# Fitting a minibinder helix to a YgiT-type zinc finger protein

The site on this YgiT-type zinc finger protein from Oscillochloridaceae posed a mixed chemical problem: a binder had to cover hydrophobic side chains while accommodating the charges and backbone groups among them.

Target sequence: MKWNEPLEIQQVTYILDLGTEIIVIEHVPARVNVETGERLFAPETVAKIQRMLQSRQTPARVISAPVFDFAA

Starting minibinder: QTELEKKLENIAYVLFSITYQEAAYLYDEGDYEEALKVLEALRDSIKNSPWFKLNNDFQKMYKRIEKKIEEIQ

The two are predicted to dock like this:
Amino acid sequence: MKWNEPLEIQQVTYILDLGTEIIVIEHVPARVNVETGERLFAPETVAKIQRMLQSRQTPARVISAPVFDFAA
Amino acid sequence: QTELEKKLENIAYVLFSITYQEAAYLYDEGDYEEALKVLEALRDSIKNSPWFKLNNDFQKMYKRIEKKIEEIQ
């Protein structure tokens, strides 16, 4: 049984929609299924993301994103 | 539902999602026993979460995990 093939090692941008805010984590190491886009994260990578989400770390920078309402 | 409650729900979904992706990594490494342990714990955590009964996305993740556990065993 195959879970995720073909896989390529990449650094990805991980975007988290938390409802009240959007968090962007850049340069996250991942194995990526290039056909489906599915991402695999090593335990150390997962632990670091968890710490970032649970701490009050100062962001490297803040970006702006325009929001459009399809129903408008 | 308050803004705080929605944020906590979304954080939980993200934390569950990256744990699933960790299990996939462990499986790809050949750590099948550890991948299964992670999936089983994740399955139970989602089912016991306060969002499970009313949030369709948590229910879908639960079903995907159950299917993957069956495939691995």
């Amino acid at each position: 049984m195959k879970w995720n093939e073909p896989l390529e090692i990449q650094q990805v941008t991980y975007i988290l929609d938390l409802g009240t805010e959007i968090i962007v984590i850049e340069h996250v190491p991942a194995r990526v299924n290039v056909e489906t886009g599915e991402r695999l994260f090593a335990p150390e990578t997962v632990a670091k993301i968890q710490r970032m989400l649970q701490s009050r770390q100062t962001p490297a920078r803040v970006i702006s994103a325009p929001v459009f309402d399809f129903a408008a | 539902q308050t803004e705080l409650e929605k944020k906590l729900e979304n954080i939980a979904y993200v934390l569950f999602s990256i744990t699933y992706q960790e299990a996939a990594y462990l499986y790809d490494e050949g750590d099948y026993e550890e991948a299964l342990k992670v999936l089983e714990a994740l399955r139970d955590s989602i089912k016991n979460s306060p969002w499970f009964k009313l949030n369709n996305d948590f229910q879908k993740m639960y079903k995907r995990i159950e299917k993957k556990i069956e495939e691995i065993q």

The 73-residue binder made most of its contacts through its first helix. Each mutant was compared with the parent sequence, the best design up to that point. None of these binders was made or assayed; all structures and binding effects were predictions.

## Ala23 to Val and Ala24 to Phe

These mutations probably impaired binding severely. Binder Ala24 had nestled against target Trp3 and Leu40, while Ala23 only grazed that tryptophan. The mutant could not be placed reliably, so crowding by the larger side chains was only a guess.

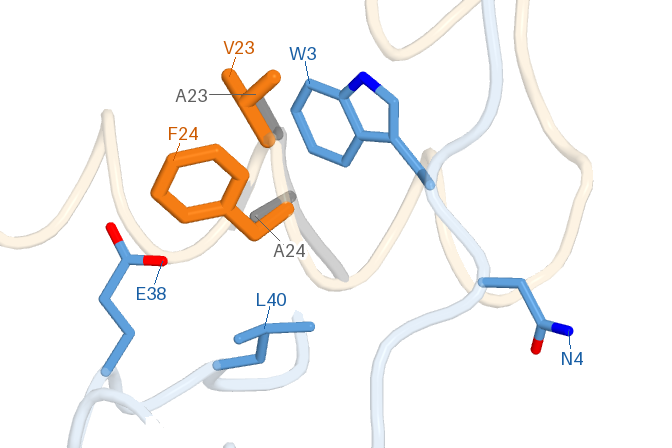
Ala23 to Val and Ala24 to Phe near target Trp3 and Leu40, with old side chains gray, new ones orange and target residues blue. These views use one predicted model apiece and draw its polar contacts as dashes; the text goes by what most predictions agree on, which may be fewer bonds.

## Lys6 to Asn and Ile18 to Met

Computed against the parent sequence, this pair was strongly negative for binding. Binder Ile18 had rested among target Tyr14, Phe41, Val46 and Ile49, and methionine lost the Phe41 contact. Its flexible chain may have filled this hydrophobic patch less well, although binder position 6 also lost a marginal contact with target Leu18.

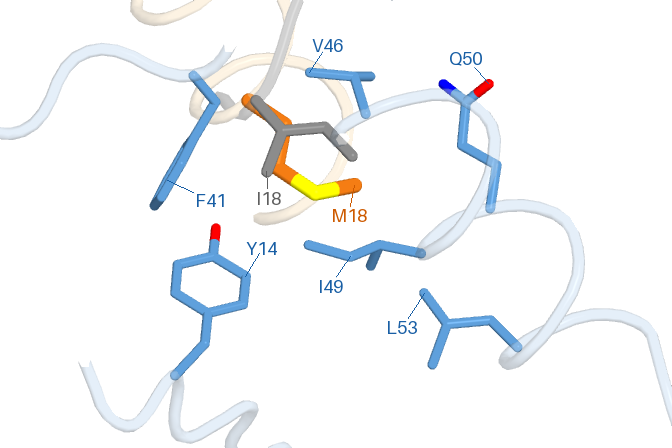
Ile18 to Met among target Tyr14, Phe41, Val46 and Ile49.

## Val14 to Tyr and Glu22 to Gln

The bottom line on these mutations was improved predicted binding. Binder Val14 had touched target Leu16. Tyrosine kept that contact, reached target Leu18 and hydrogen-bonded to the backbone of target Asp17. Binder Gln22 stayed against target Pro43 and Val46, removing a charge beside nonpolar side chains. Either change could have helped, and both entered the parent sequence.

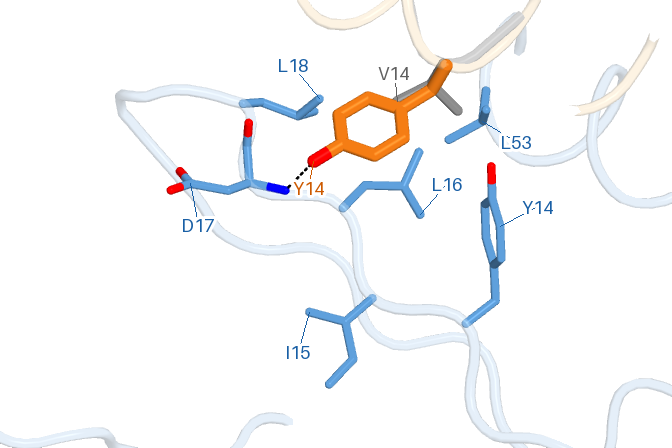
Val14 to Tyr beside target Leu16, Asp17 and Leu18.

## Ala24 to Glu and Tyr32 to Leu

Binding was modelled for this pair, which hurt it badly. No dependable binding geometry emerged. Binder Tyr32, in the second helix, had lacked a lasting target contact, so a plausible cause was the new charge beside target Trp3 and Leu40, though an effect on the binder's fold remained possible.

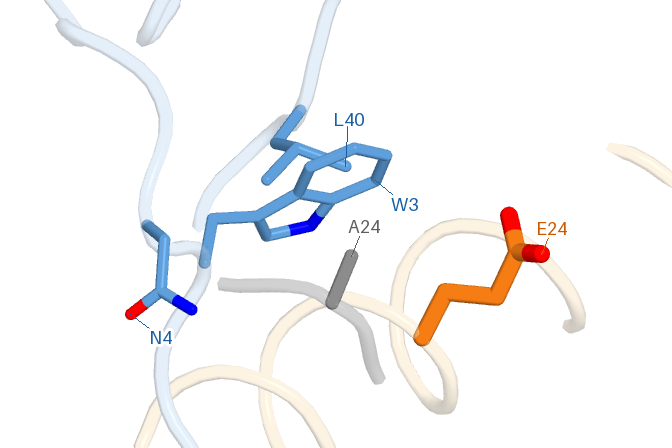
Ala24 to Glu near target Trp3, Asn4 and Leu40.

## Tyr14 to Asn and Leu26 to Phe

Introducing these mutations sharply lowered predicted affinity. Binder Asn14 still touched target Leu16 but lost target Leu18 and the Asp17 backbone bond, presumably being too short. Binder Phe26 met target Pro43 as leucine had, while binder Tyr27 lost its hydrogen bond to the target Met1 backbone.

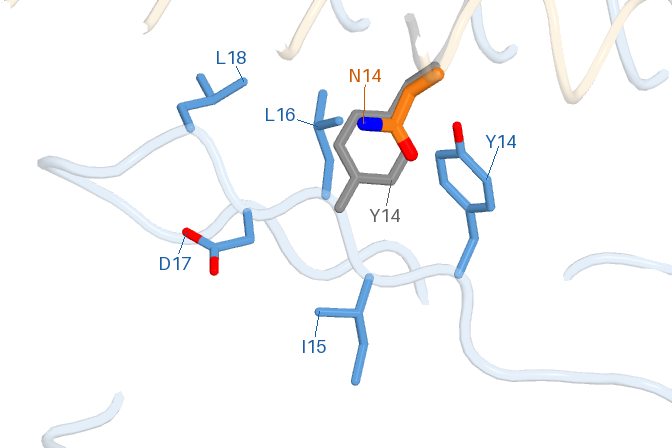
Tyr14 to Asn beside target Leu16, Asp17 and Leu18.

## Tyr14 to Phe and Ala24 to Phe

In this mutant, the modelled interaction was greatly weakened. Lacking a hydroxyl, binder Phe14 lost the bond to target Asp17 and shifted toward target Tyr14, Ile49 and Leu53. Binder Phe24 added target Glu38, but binder Tyr20 left target Trp3. The missing hydroxyl, the bulk at position 24, or both may have outweighed the new contacts.

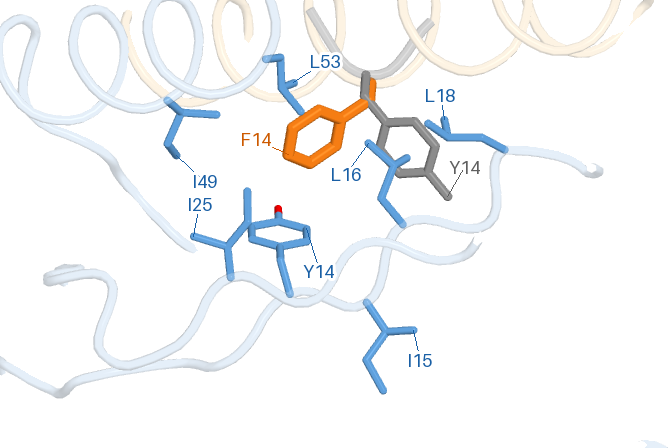
Tyr14 to Phe among target Tyr14, Leu16, Ile49 and Leu53.

## Tyr14 to Asn and Tyr27 to Phe

Together, these mutations were predicted to impair binding. The binder's tyrosines had bonded to the target backbone at Asp17 and Met1, and neither replacement did so. Binder Asn10 also lost its bond to the target Leu18 backbone, suggesting that the helix was less well anchored.

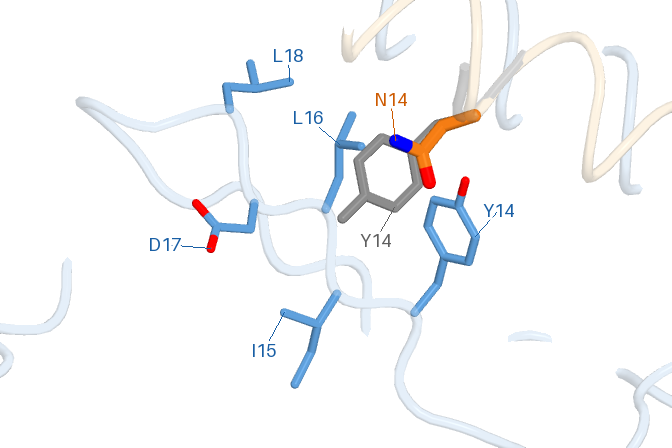
Tyr14 to Asn along the target stretch from Tyr14 to Leu18.

## Lys6 to Arg and Tyr14 to Lys

Relative to the parent sequence, the computed outcome was negative for binding. Binder Lys14 touched target Leu16 and bonded through its backbone to target Tyr14, but gave up target Asp17 and Leu18. Length alone apparently could not replace a hydroxyl-bearing ring. Binder Arg6 found no lasting partner.

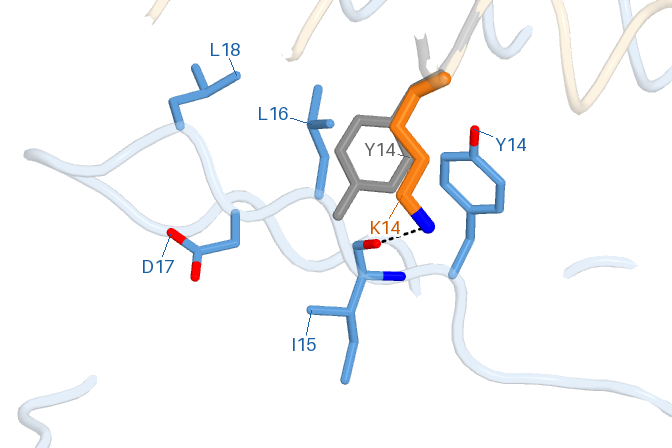
Tyr14 to Lys near target Tyr14, Leu16 and Asp17.

## Tyr27 to Leu and Asp28 to Trp

The verdict on this pair was essentially unaffected predicted binding, and the parent sequence stood. Binder Leu27 let go of the target's first three residues. Binder Trp28 traded a salt bridge with target Arg31 for packing against it, keeping target Leu7 and Leu40. Either the broad ring compensated or the lost contacts mattered little.

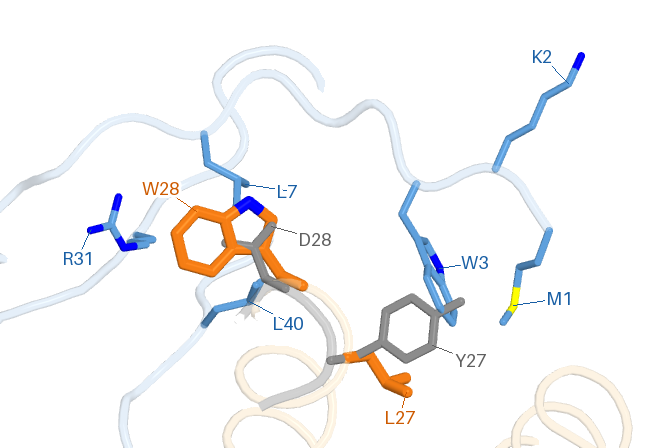
Tyr27 to Leu and Asp28 to Trp near target Trp3, Leu7, Arg31 and Leu40.

## Glu3 to Asn and Gln22 to Tyr

When evaluated, these mutations hurt predicted binding greatly. Binder Asn3 still met target Thr20, and binder Tyr22 still met target Pro43 and Val46, so direct contacts explained little. Binder Leu26 lost target Pro43 and binder Tyr27 its bond to target Met1, hinting that the ring displaced its neighbours.

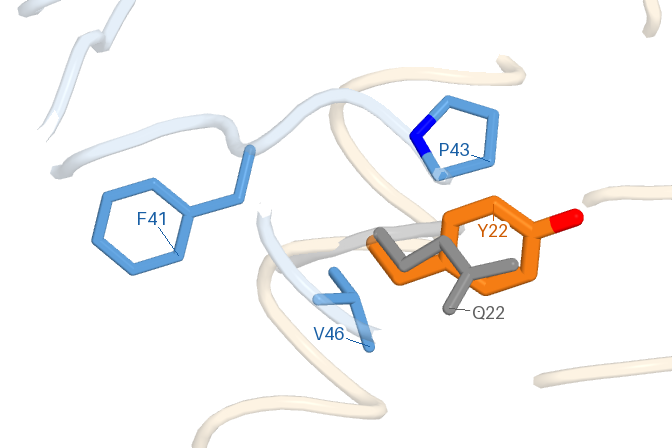
Gln22 to Tyr beside target Phe41, Pro43 and Val46.

## Gln22 to Met and Tyr27 to Thr

Placing these residues in the binder kept its expected affinity about level, and neither was retained. Binder Met22 covered target Pro43 and Val46 as glutamine had. Binder Thr27 lost hold of the target's amino terminus, again suggesting that those contacts were dispensable.

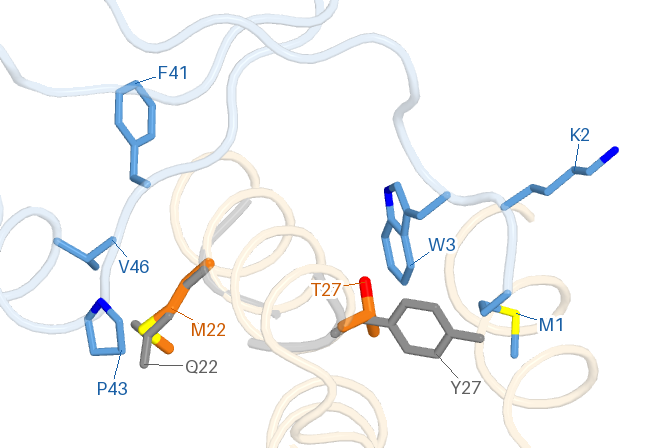
Gln22 to Met and Tyr27 to Thr with target Met1, Trp3, Pro43 and Val46.

## Leu39 to Val and Lys68 to Leu

The net result was little change in predicted binding, so the parent sequence remained. These positions, in the binder's second and third helices, both lost contact with target Trp3. A new salt bridge between binder Arg64 and target Glu38 may have offset this and other losses.

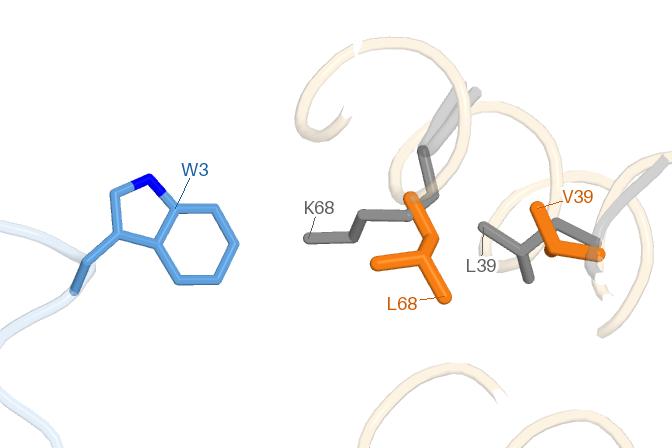
Leu39 to Val and Lys68 to Leu around target Trp3.

## Ile18 to Leu and Gln21 to Leu

In this double mutant, the computed interaction was weakened. Binder Leu18 kept isoleucine's partners and added target Phe41, which isoleucine no longer touched in this parent sequence. Binder position 21 lost its backbone-to-backbone hydrogen bond with target Phe41. Because leucine has the same backbone groups as glutamine, the loss suggested a local shift of the chain.

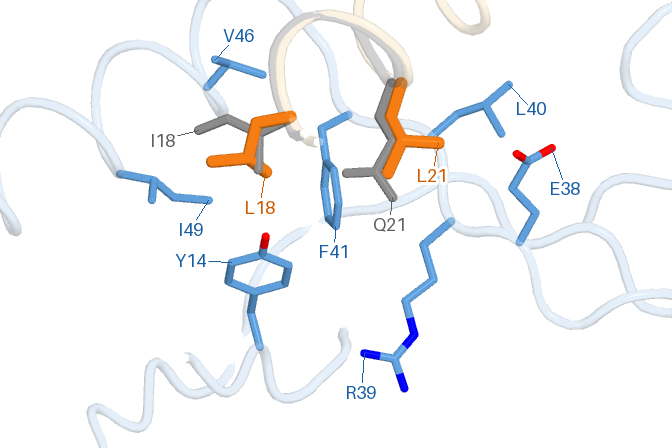
Ile18 to Leu and Gln21 to Leu near target Tyr14, Arg39, Phe41 and Ile49.

## Asn10 to Val and Gln22 to Tyr

This combination was predicted to impair binding severely. Binder Val10 touched target Leu18 but had no side-chain amide to bond with its backbone, and binder Lys7 and Tyr14 lost that leucine too. Binder Tyr22 kept target Pro43 and Val46, yet had now appeared in two much poorer mutants, so either mutation could have been responsible.

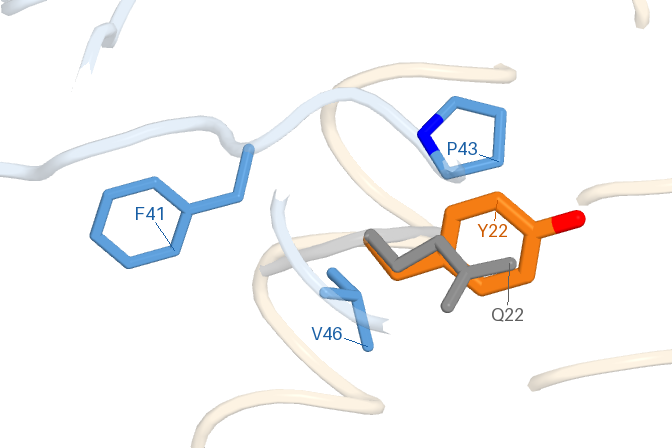
Gln22 to Tyr facing target Phe41, Pro43 and Val46.

## Ile18 to Leu and Ala24 to Leu

Compared with the parent sequence, the computed outcome was positive for binding. Binder Leu18 exchanged target Val46 for Phe41 while keeping target Tyr14 and Ile49. Binder Leu24 exchanged target Trp3 for Glu38 and stayed on target Leu40. The leucines may have fitted the nonpolar surface more closely, although neither was tried alone. Both entered the parent sequence.

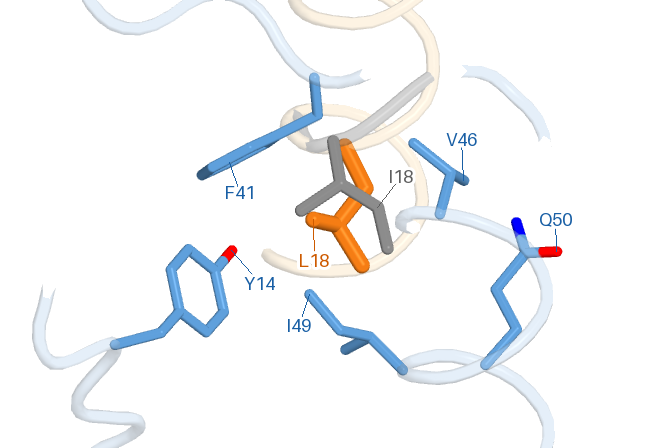
Ile18 to Leu among target Tyr14, Phe41, Val46 and Ile49.

## Ile11 to Leu and Gln21 to Lys

The bottom line here was far poorer predicted binding. Binder Ile11 had touched target Leu18, and binder Gln21 had lain against target Arg39 and Phe41. Lysine might have been repelled by that arginine, but the mutant's placement was too uncertain to tell.

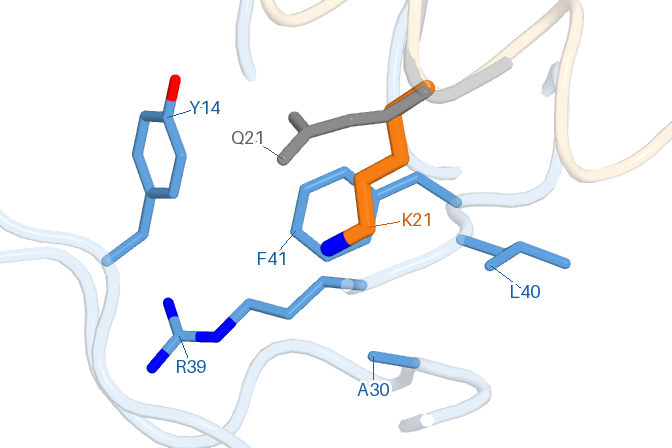
Gln21 to Lys, overlaid on the parent sequence's pose, near target Arg39, Leu40 and Phe41.

## Tyr25 to Trp and Tyr27 to Ala

Binding was modelled for these mutations, which neither helped nor hurt appreciably and were not kept. Binder Trp25 lost tyrosine's hydrogen bond to target Arg31 but still covered that residue and target Leu40 through Pro43. Binder Ala27 remained against target Trp3, now joined by binder Tyr32. The preserved packing apparently sufficed.

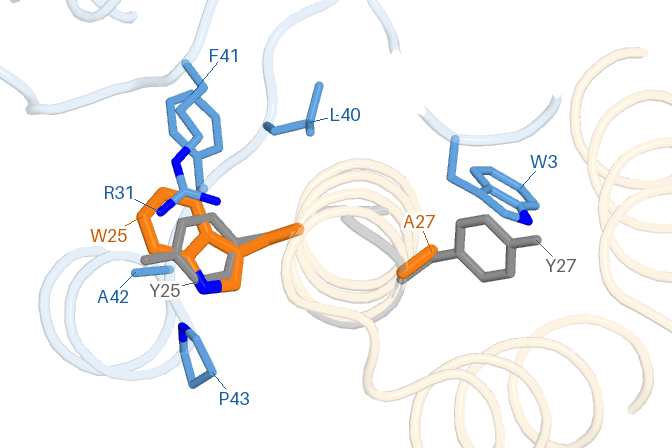
Tyr25 to Trp and Tyr27 to Ala near target Trp3, Arg31, Leu40 and Pro43.

## What the target wanted from a binder

The best predicted design carried Val14 to Tyr, Ile18 to Leu, Glu22 to Gln and Ala24 to Leu.

Final sequence: QTELEKKLENIAYYLFSLTYQQALYLYDEGDYEEALKVLEALRDSIKNSPWFKLNNDFQKMYKRIEKKIEEIQ

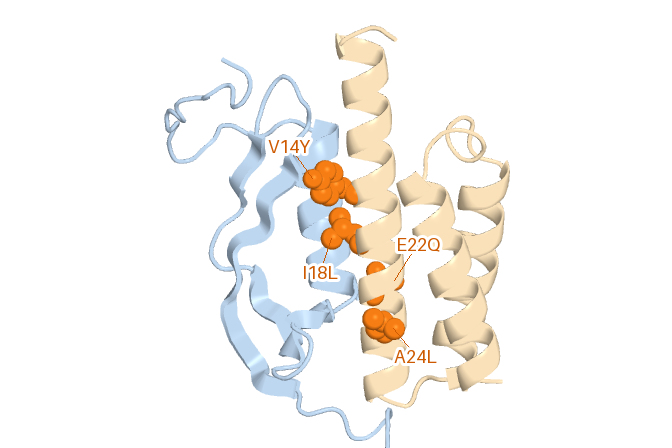
The final complex, with the target pale blue, the binder pale orange and side chains that differ from the start as orange spheres.

The predictions favored a first helix that combined hydrophobic packing with hydrogen bonds to the target backbone, although paired mutations left each position's role an inference. Binder Asn10, Tyr14 and Gln21 supplied those bonds, to target Leu18, Asp17 and Phe41 respectively. Leucines at binder positions 18 and 24 suited the surface around target Phe41 and Leu40, alongside an aromatic ring at 25 and a neutral, unbranched glutamine or methionine at 22. Binder positions 27, 28, 39 and 68 tolerated change.

The predictions argued against replacing binder Asn10, Tyr14 or Gln21, and against methionine at 18, tyrosine at 22, and phenylalanine or glutamate at 24.